# Fitting a nanobody to an IS110-like transposase domain

How can a binder cover greasy side chains while also satisfying the charges around them? Our target, the N-terminal domain of an IS110-like transposase from Actinomycetes, poses that problem with a site that mixes hydrophobic, acidic and basic residues. Structures and outcomes here are computed rather than measured, so every verdict on binding is a prediction.

Target sequence: MFYVGIDVHRKRSQVAVIDQDGQVLANRNVPNGVEPILKVIGGLPPGTPAASGAAYGTSWLVELLEDYGFAPHLVHPSRCKVIASARLKNDKAGAAILGQLLRADLLPEA

Starting nanobody: QVQLQESGGGLVQAGGSLRLSCAASGGTDSIDQMGWFRQAPGKEREFVAASLWSADKTYYADSVRGRFTISRDNAKNTVYLEMNSLKPEDTAVYYCAAREGFSPDYSVASEYDFWGQGTQVTVSS

Predicted complex (target, then binder):
């Protein structure tokens, strides 16, 4: 079982892949877009859950995730100080916390 | 574009050891998974070992488990295959391979996008 955390920024996204034991298997900064995201997560099984922020302008990511068989889980930005704090530390922490909260069934979904 | 260069192959007697190196260059920031495959004359290419770039996860074919060790040096963008207790059956061309992203199908050659030219390992009896 794998878990994906995607922290979308204006031009780029940070993408983390986490296994069922919480080990970070990949954590990459990529340009926004279908191909760059799929280069990181495209090898994962169908149904793999993926967490991202429910931010304005992220509909392209939800469509990508659904089109390629992932299960999108969206976070309401105002409900998670842990995510906000991790994002302030650095990009890798922001993506990783999304995936870890998803893995632990602690993600405060929108 | 990612380029892979293997080195360290050669002729060795049964029971001996060799260490293969695979140096990666060109766009390596995108590489998350590396592996070693081998192909003996008249046989299909087979999986040997794989390593993740960002995690202490390694995988081995059953035929080499306990004898071969894959390791990496991220500062040099290099992956190694330390081969001990070599047998004539290990004679093959050894290929280094790499992919962007993680795949749980680490033993499947078609999952890897970048390949080296190969290095010959010959184990005499």

Numbering runs sequentially along each chain, not by an antibody scheme. The nanobody's CDR1 loop meets target R28, CDR2 lies along the stretch from target D19 to L25, and CDR3 reaches target F2, K39 and L44. Each variant is built on the incumbent, the best design so far, and compared with it. Target residues are always labelled as such.

## Where the three loops meet the target

Problem: Binder S30 grazes target R28, and S103 grazes target G43. Does S30R+S103G represent an improvement in predicted binding?

Solution: No, a regression, and the model cannot place the variant reliably. Arginine may be repelled by target R28, or glycine may loosen CDR3; this pair cannot tell us which.

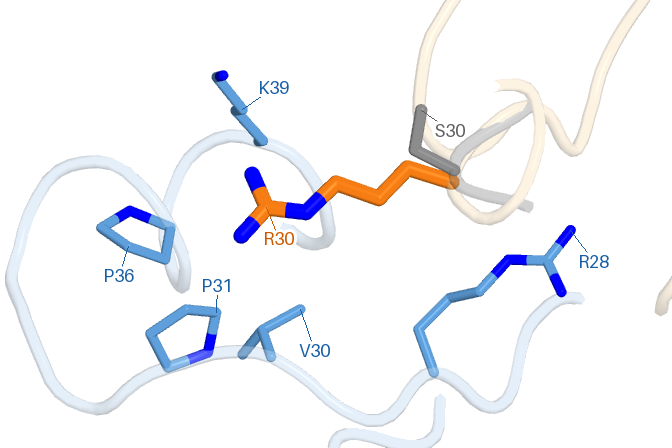
S30R laid onto the earlier pose near target R28 and K39, with the old side chain gray, the new one orange and target residues blue. Here and below, any dashes link polar atoms that lie close in one sampled model; the description keeps to bonds found in a majority of the models.

Problem: K57 in CDR2 forms a salt bridge with target D19 and rests against target Q23. Would you expect K57Y to destabilise the complex?

Solution: Yes, the complex is likely destabilised, with no dependable pose. Tyrosine has no positive charge to offer the aspartate, so the lost salt bridge is the probable cause.

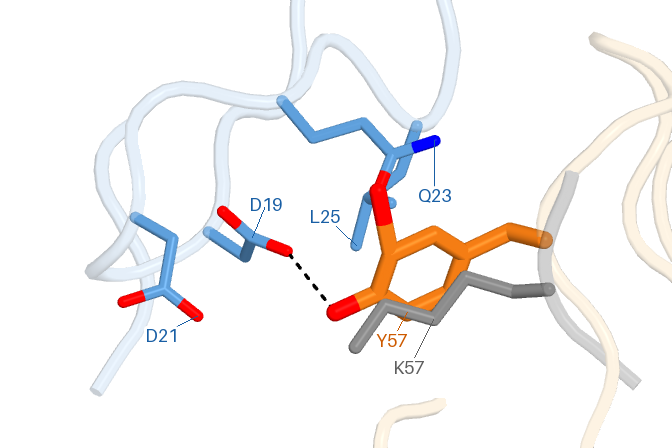
K57Y beside target D19, D21, Q23 and L25.

Problem: K57 pairs with target D19, while F102 in CDR3 nestles against target F2, L25 and L44. How does K57Q+F102W look for binding?

Solution: Poor; predicted binding deteriorates and the docking becomes uncertain. Glutamine also removes the charge, which could suffice, so we cannot judge whether the larger tryptophan fits the hydrophobic patch.

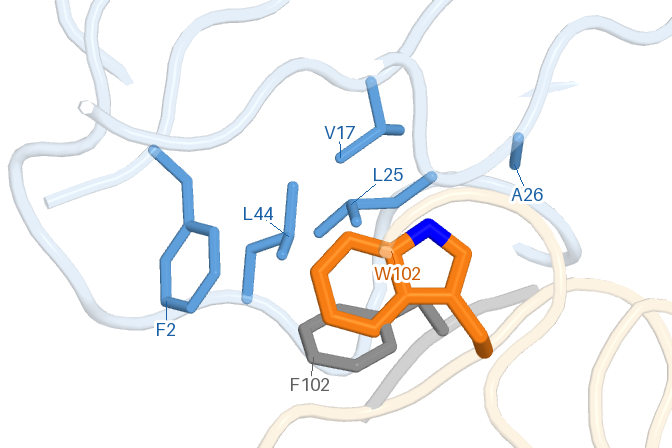
F102W laid onto the earlier pose among target F2, V17, L25 and L44.

Problem: S54 in CDR2 brushes target V24 and L25, and S103 brushes target G43. Does S54E+S103T render the binder less effective?

Solution: No, it is predicted to be more effective and becomes the incumbent. E54 packs against target L25 and A26, while T103 still only skims target G43. Glutamate's longer reach may help, though neither mutation is tested alone.

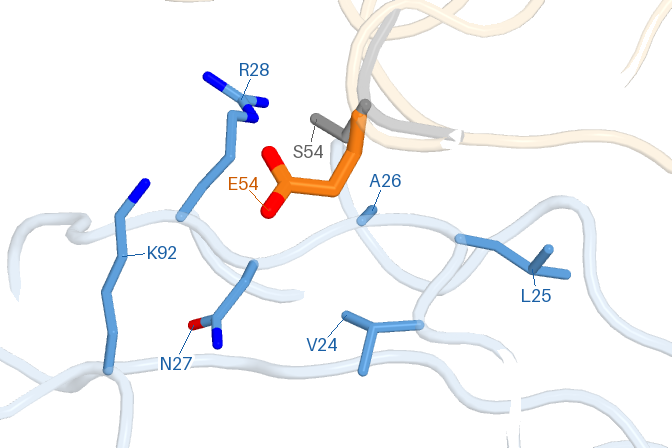
S54E beside target V24, L25 and A26.

Problem: G101 in CDR3 lightly touches target R28, K39 and V40. Does G101K improve predicted binding?

Solution: No, it is a step backward, with no trustworthy pose. In the starting design this glycine's backbone hydrogen-bonds to that of target K39, and so close an approach may leave little room for a side chain.

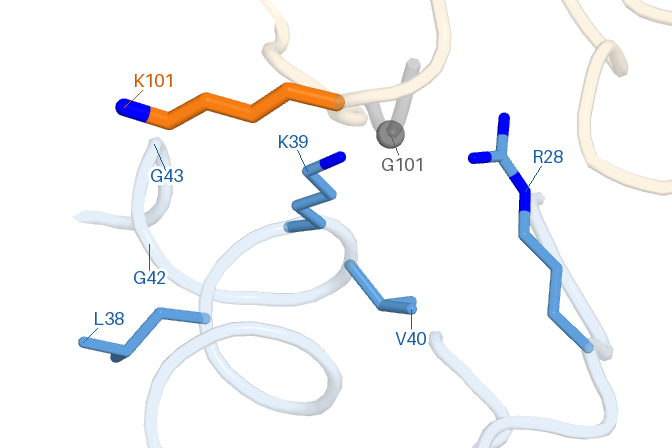
G101K near target R28, K39 and V40.

Problem: E54 lies against target L25 and A26. Would you expect E54T to destabilise the complex?

Solution: No, stability likely stays about the same, and the incumbent keeps E54. Threonine hydrogen-bonds to the backbone of target L25, while binder S30 loses a backbone hydrogen bond with target R28. A negative charge at 54 appears dispensable.

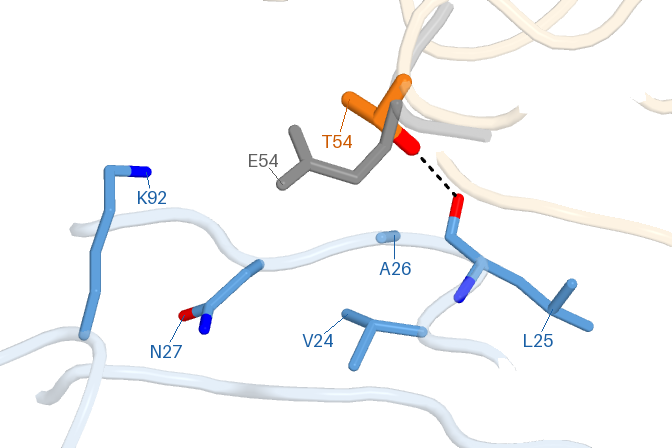
E54T beside target V24, L25 and A26.

Problem: G101 sits at the edge of target R28, K39 and V40. How does G101D look for binding?

Solution: Very poor; predicted binding falls sharply, and no clear pose emerges. Aspartate might seem to suit two basic neighbours, but both charges now fare badly here. That points to limited space or a backbone shape that needs glycine.

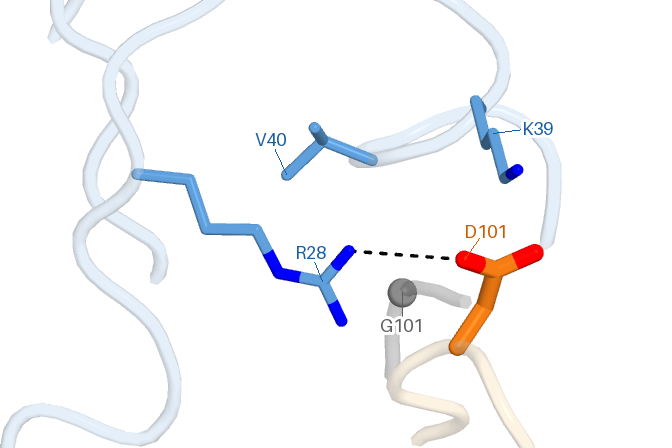
G101D near target R28, K39 and V40.

Problem: K57 bridges to target D19 and leans on target Q23. Does K57R make the binder less effective?

Solution: No; it is predicted to be about equally effective, and K57 stays. Arginine preserves the salt bridge and hydrogen-bonds to target Q23, suggesting that the positive charge matters more than which residue carries it.

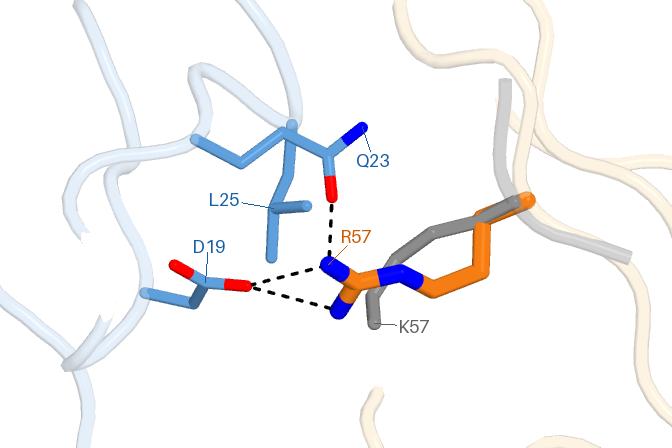
K57R beside target D19, Q23 and L25.

Problem: In the incumbent, S30 makes a backbone hydrogen bond with target R28, and K57 pairs with target D19. Is S30W+K57S a predicted improvement?

Solution: No, a large regression, leaving the binding mode unresolved. Serine gives up the salt bridge, and tryptophan may also crowd CDR1, though their shares cannot be separated.

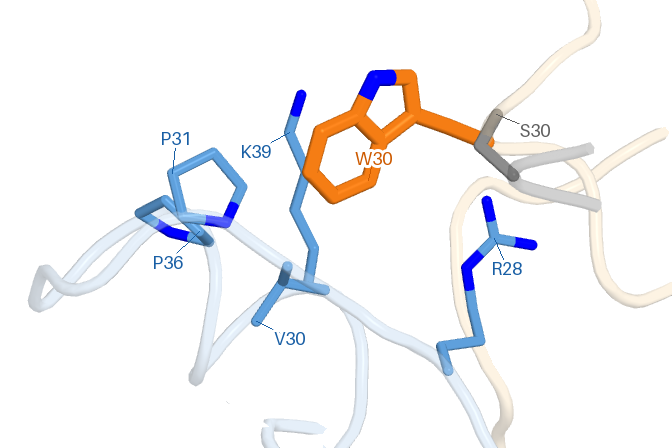
S30W near target R28, V30, P36 and K39.

## CDR3 and its neighbours around the hydrophobic patch

Problem: P104 in CDR3 rests on target F2. Would you expect P104W to destabilise the complex?

Solution: Yes, it is likely destabilised severely, and the model finds no convincing arrangement. Tryptophan offers ample hydrophobic surface, but its fused rings may be the wrong shape for this spot.

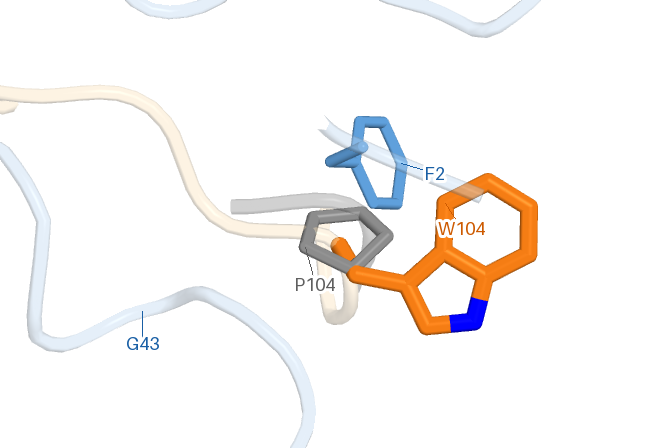
P104W near target F2 and G43.

Problem: E100 in CDR3 forms a salt bridge with target K39. How does E100D look for binding?

Solution: Poor; expected binding deteriorates, and the pose is in doubt. Aspartate keeps the charge but is one carbon shorter, so reach probably matters here.

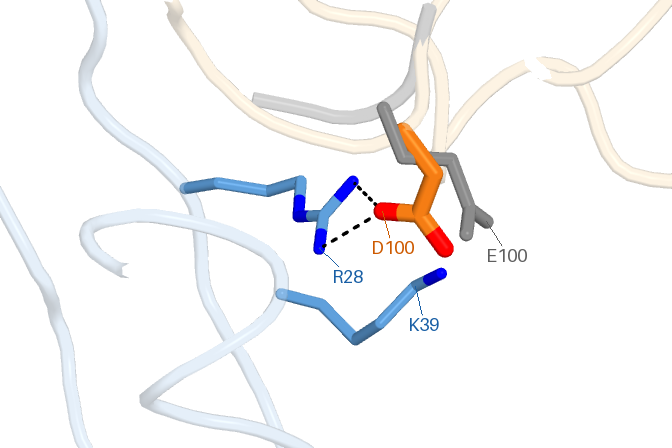
E100D near target R28 and K39.

Problem: D32 in CDR1 bridges to target R28 and contacts target A26, while G101 skims target R28, K39 and V40. Does D32T+G101N render the binder less effective?

Solution: Yes, far less effective by prediction, with no settled pose. Threonine cannot form the salt bridge, and asparagine again puts a side chain at 101. Either could be responsible.

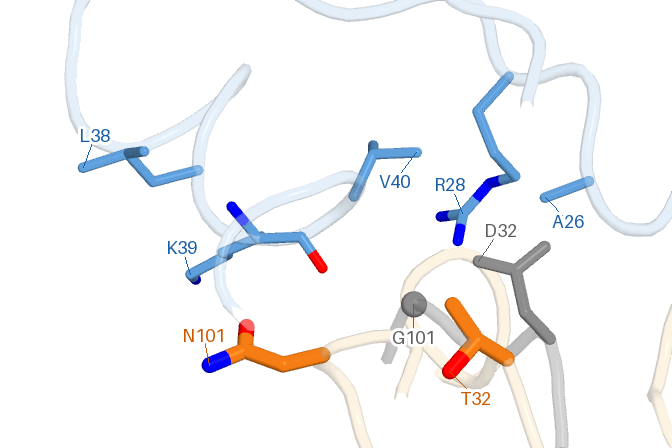
D32T+G101N near target A26, R28, K39 and V40.

Problem: I31 in CDR1 has no lasting contact with the target, and D56 in CDR2 just grazes target Q23. Does I31L+D56G improve predicted binding?

Solution: No, it is a steep regression, and the variant cannot be positioned with confidence. The contacts do not explain this; a change in loop shape is one possibility.

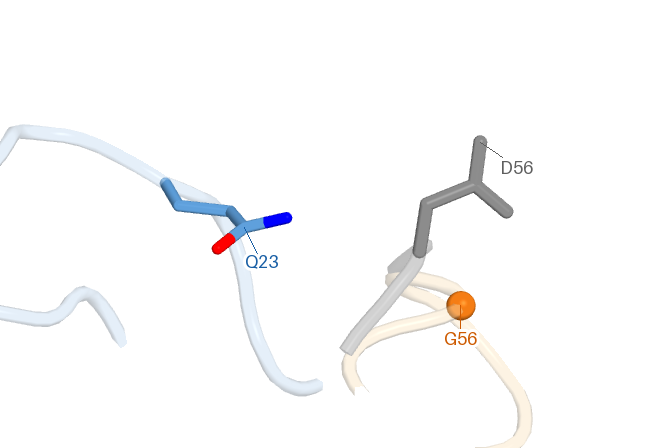
D56G near target Q23.

Problem: A55 in CDR2 sits against target Q23, and T103 brushes target G43. Would you expect A55G+T103F to destabilise the complex?

Solution: Yes, it is likely destabilised, and its geometry is unclear. Glycine removes a packing methyl group and phenylalanine adds bulk beside the target's loop, so there are two plausible causes.

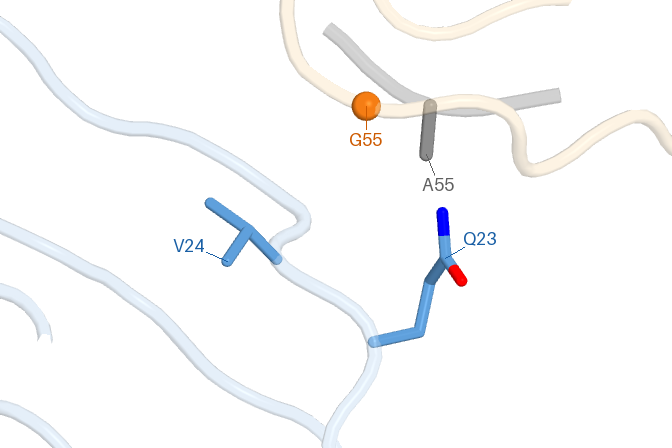
A55G near target Q23 and V24.

Problem: K57 contacts target D19 and Q23, and P104 contacts target F2. How does K57R+P104Y look for binding?

Solution: Unremarkable, with predicted binding about unchanged, so the incumbent stands. R57 bridges to target D19 and D21. Y104 lies against target F2, G43, L44 and P45, and its backbone hydrogen-bonds to that of target G43.

Binder A55 and T103 gain packing too, but E54 loses its hold on target L25 and A26, which may offset the gains. An aromatic ring can evidently fit at 104, at least alongside R57.

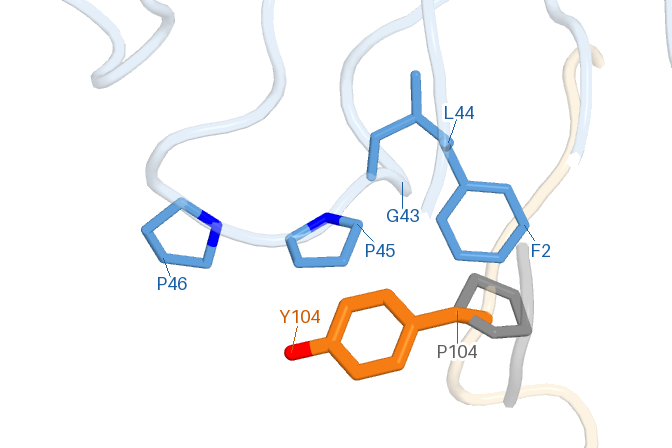
P104Y beside target F2, G43, L44 and P45.

Problem: E100 pairs with target K39, and P104 lies on target F2. Does E100I+P104R make the binder less effective?

Solution: Yes, predicted binding is much weaker, with no credible docking. The variant gives up a salt bridge and brings a charge to a hydrophobic surface, and both may contribute.

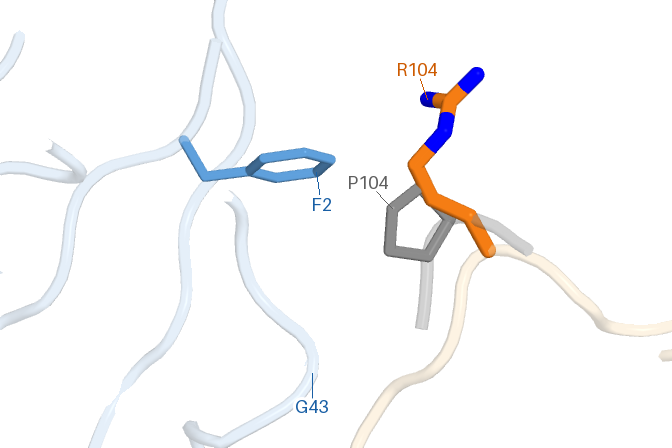
P104R near target F2 and G43.

## Around target L25 and R28

Problem: L52 in CDR2 packs against target L25, while D105 in CDR3 makes no persistent target contact. Does L52V+D105R represent an improvement in predicted binding?

Solution: Yes, a large one, and this variant is the new incumbent. V52 still meets target L25, and R105 likewise has no stable partner, so the contacts do not explain the gain. A snugger fit from valine or an indirect effect of the charge reversal is possible.

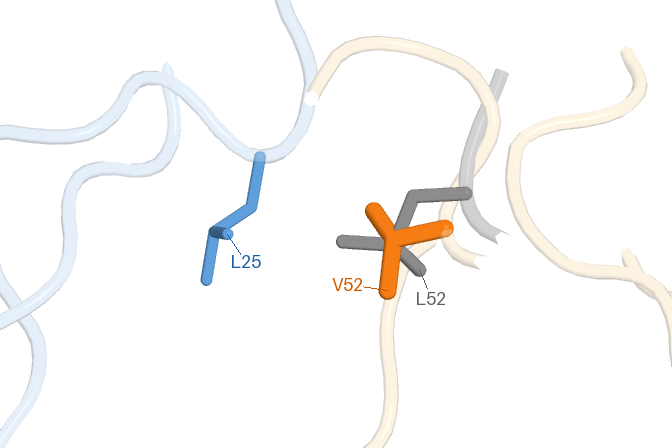
L52V beside target L25.

Problem: D32 bridges to target R28, and E100 now only brushes target K39. Would you expect D32W+E100W to destabilise the complex?

Solution: Yes, it is likely destabilised badly, and no reliable pose remains. Two bulky rings replace acids facing basic target residues, plausibly costing both fit and charge pairing.

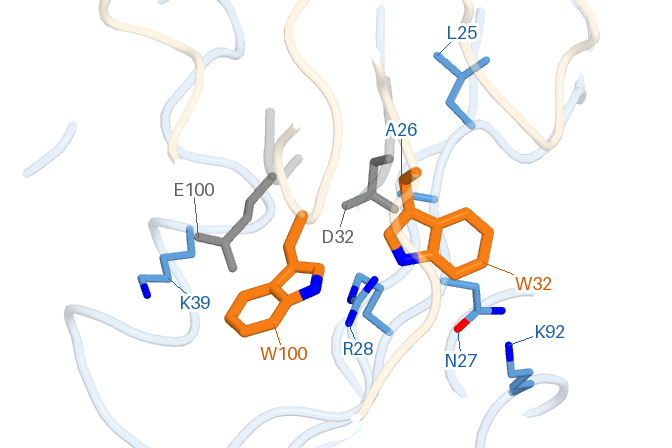
D32W+E100W near target A26, R28 and K39.

Problem: I31 still has no regular contact with the target. How does I31R look for binding?

Solution: Promising: predicted binding improves, and the mutation is kept. R31 sits close to target R28, a like charge that would ordinarily repel it.

Elsewhere, binder T28 gains a backbone hydrogen bond with target R28, and E100 packs against target V40. A backbone hydrogen bond between F102 and target V40 replaces the one between G101 and target K39. The benefit may therefore come from the loops reseating themselves.

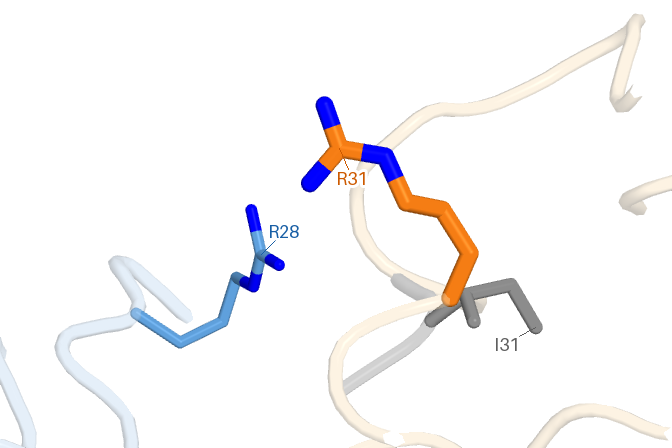
I31R near target R28.

## What this target wants from a binder

The best design carries I31R+L52V+S54E+S103T+D105R. It is predicted to bind far better than the starting nanobody, with a confidently modelled interface.

Final sequence: QVQLQESGGGLVQAGGSLRLSCAASGGTDSRDQMGWFRQAPGKEREFVAASVWEADKTYYADSVRGRFTISRDNAKNTVYLEMNSLKPEDTAVYYCAAREGFTPRYSVASEYDFWGQGTQVTVSS

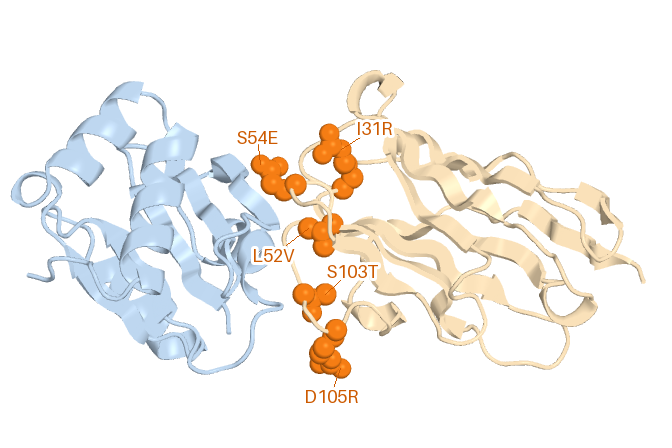
The final complex, with the target pale blue, the binder pale orange and side chains that differ from the start as orange spheres.

The predictions favor a hydrophobic centre flanked by salt bridges. Binder F102 covers target F2, V17, L25 and L44, with V52 on target L25 and P104 on target F2 and P45. On one flank, position 57 needs lysine or arginine for target D19. On the other, D32 pairs with target R28, though it is only ever mutated alongside other residues.

The models also favor glycine at 101 and the reach of glutamate at 100, which finally packs against target K39 and V40. Glutamate and threonine serve about equally at 54, and T103 ends up hydrogen-bonded to the backbone of target G43. Arginine helps at 31, and the V52 and R105 pair is worth keeping together, although direct contacts explain neither gain.

The changes to avoid, on these predictions, are neutralising 57, adding a side chain at 101, shortening 100 and placing tryptophan at 104.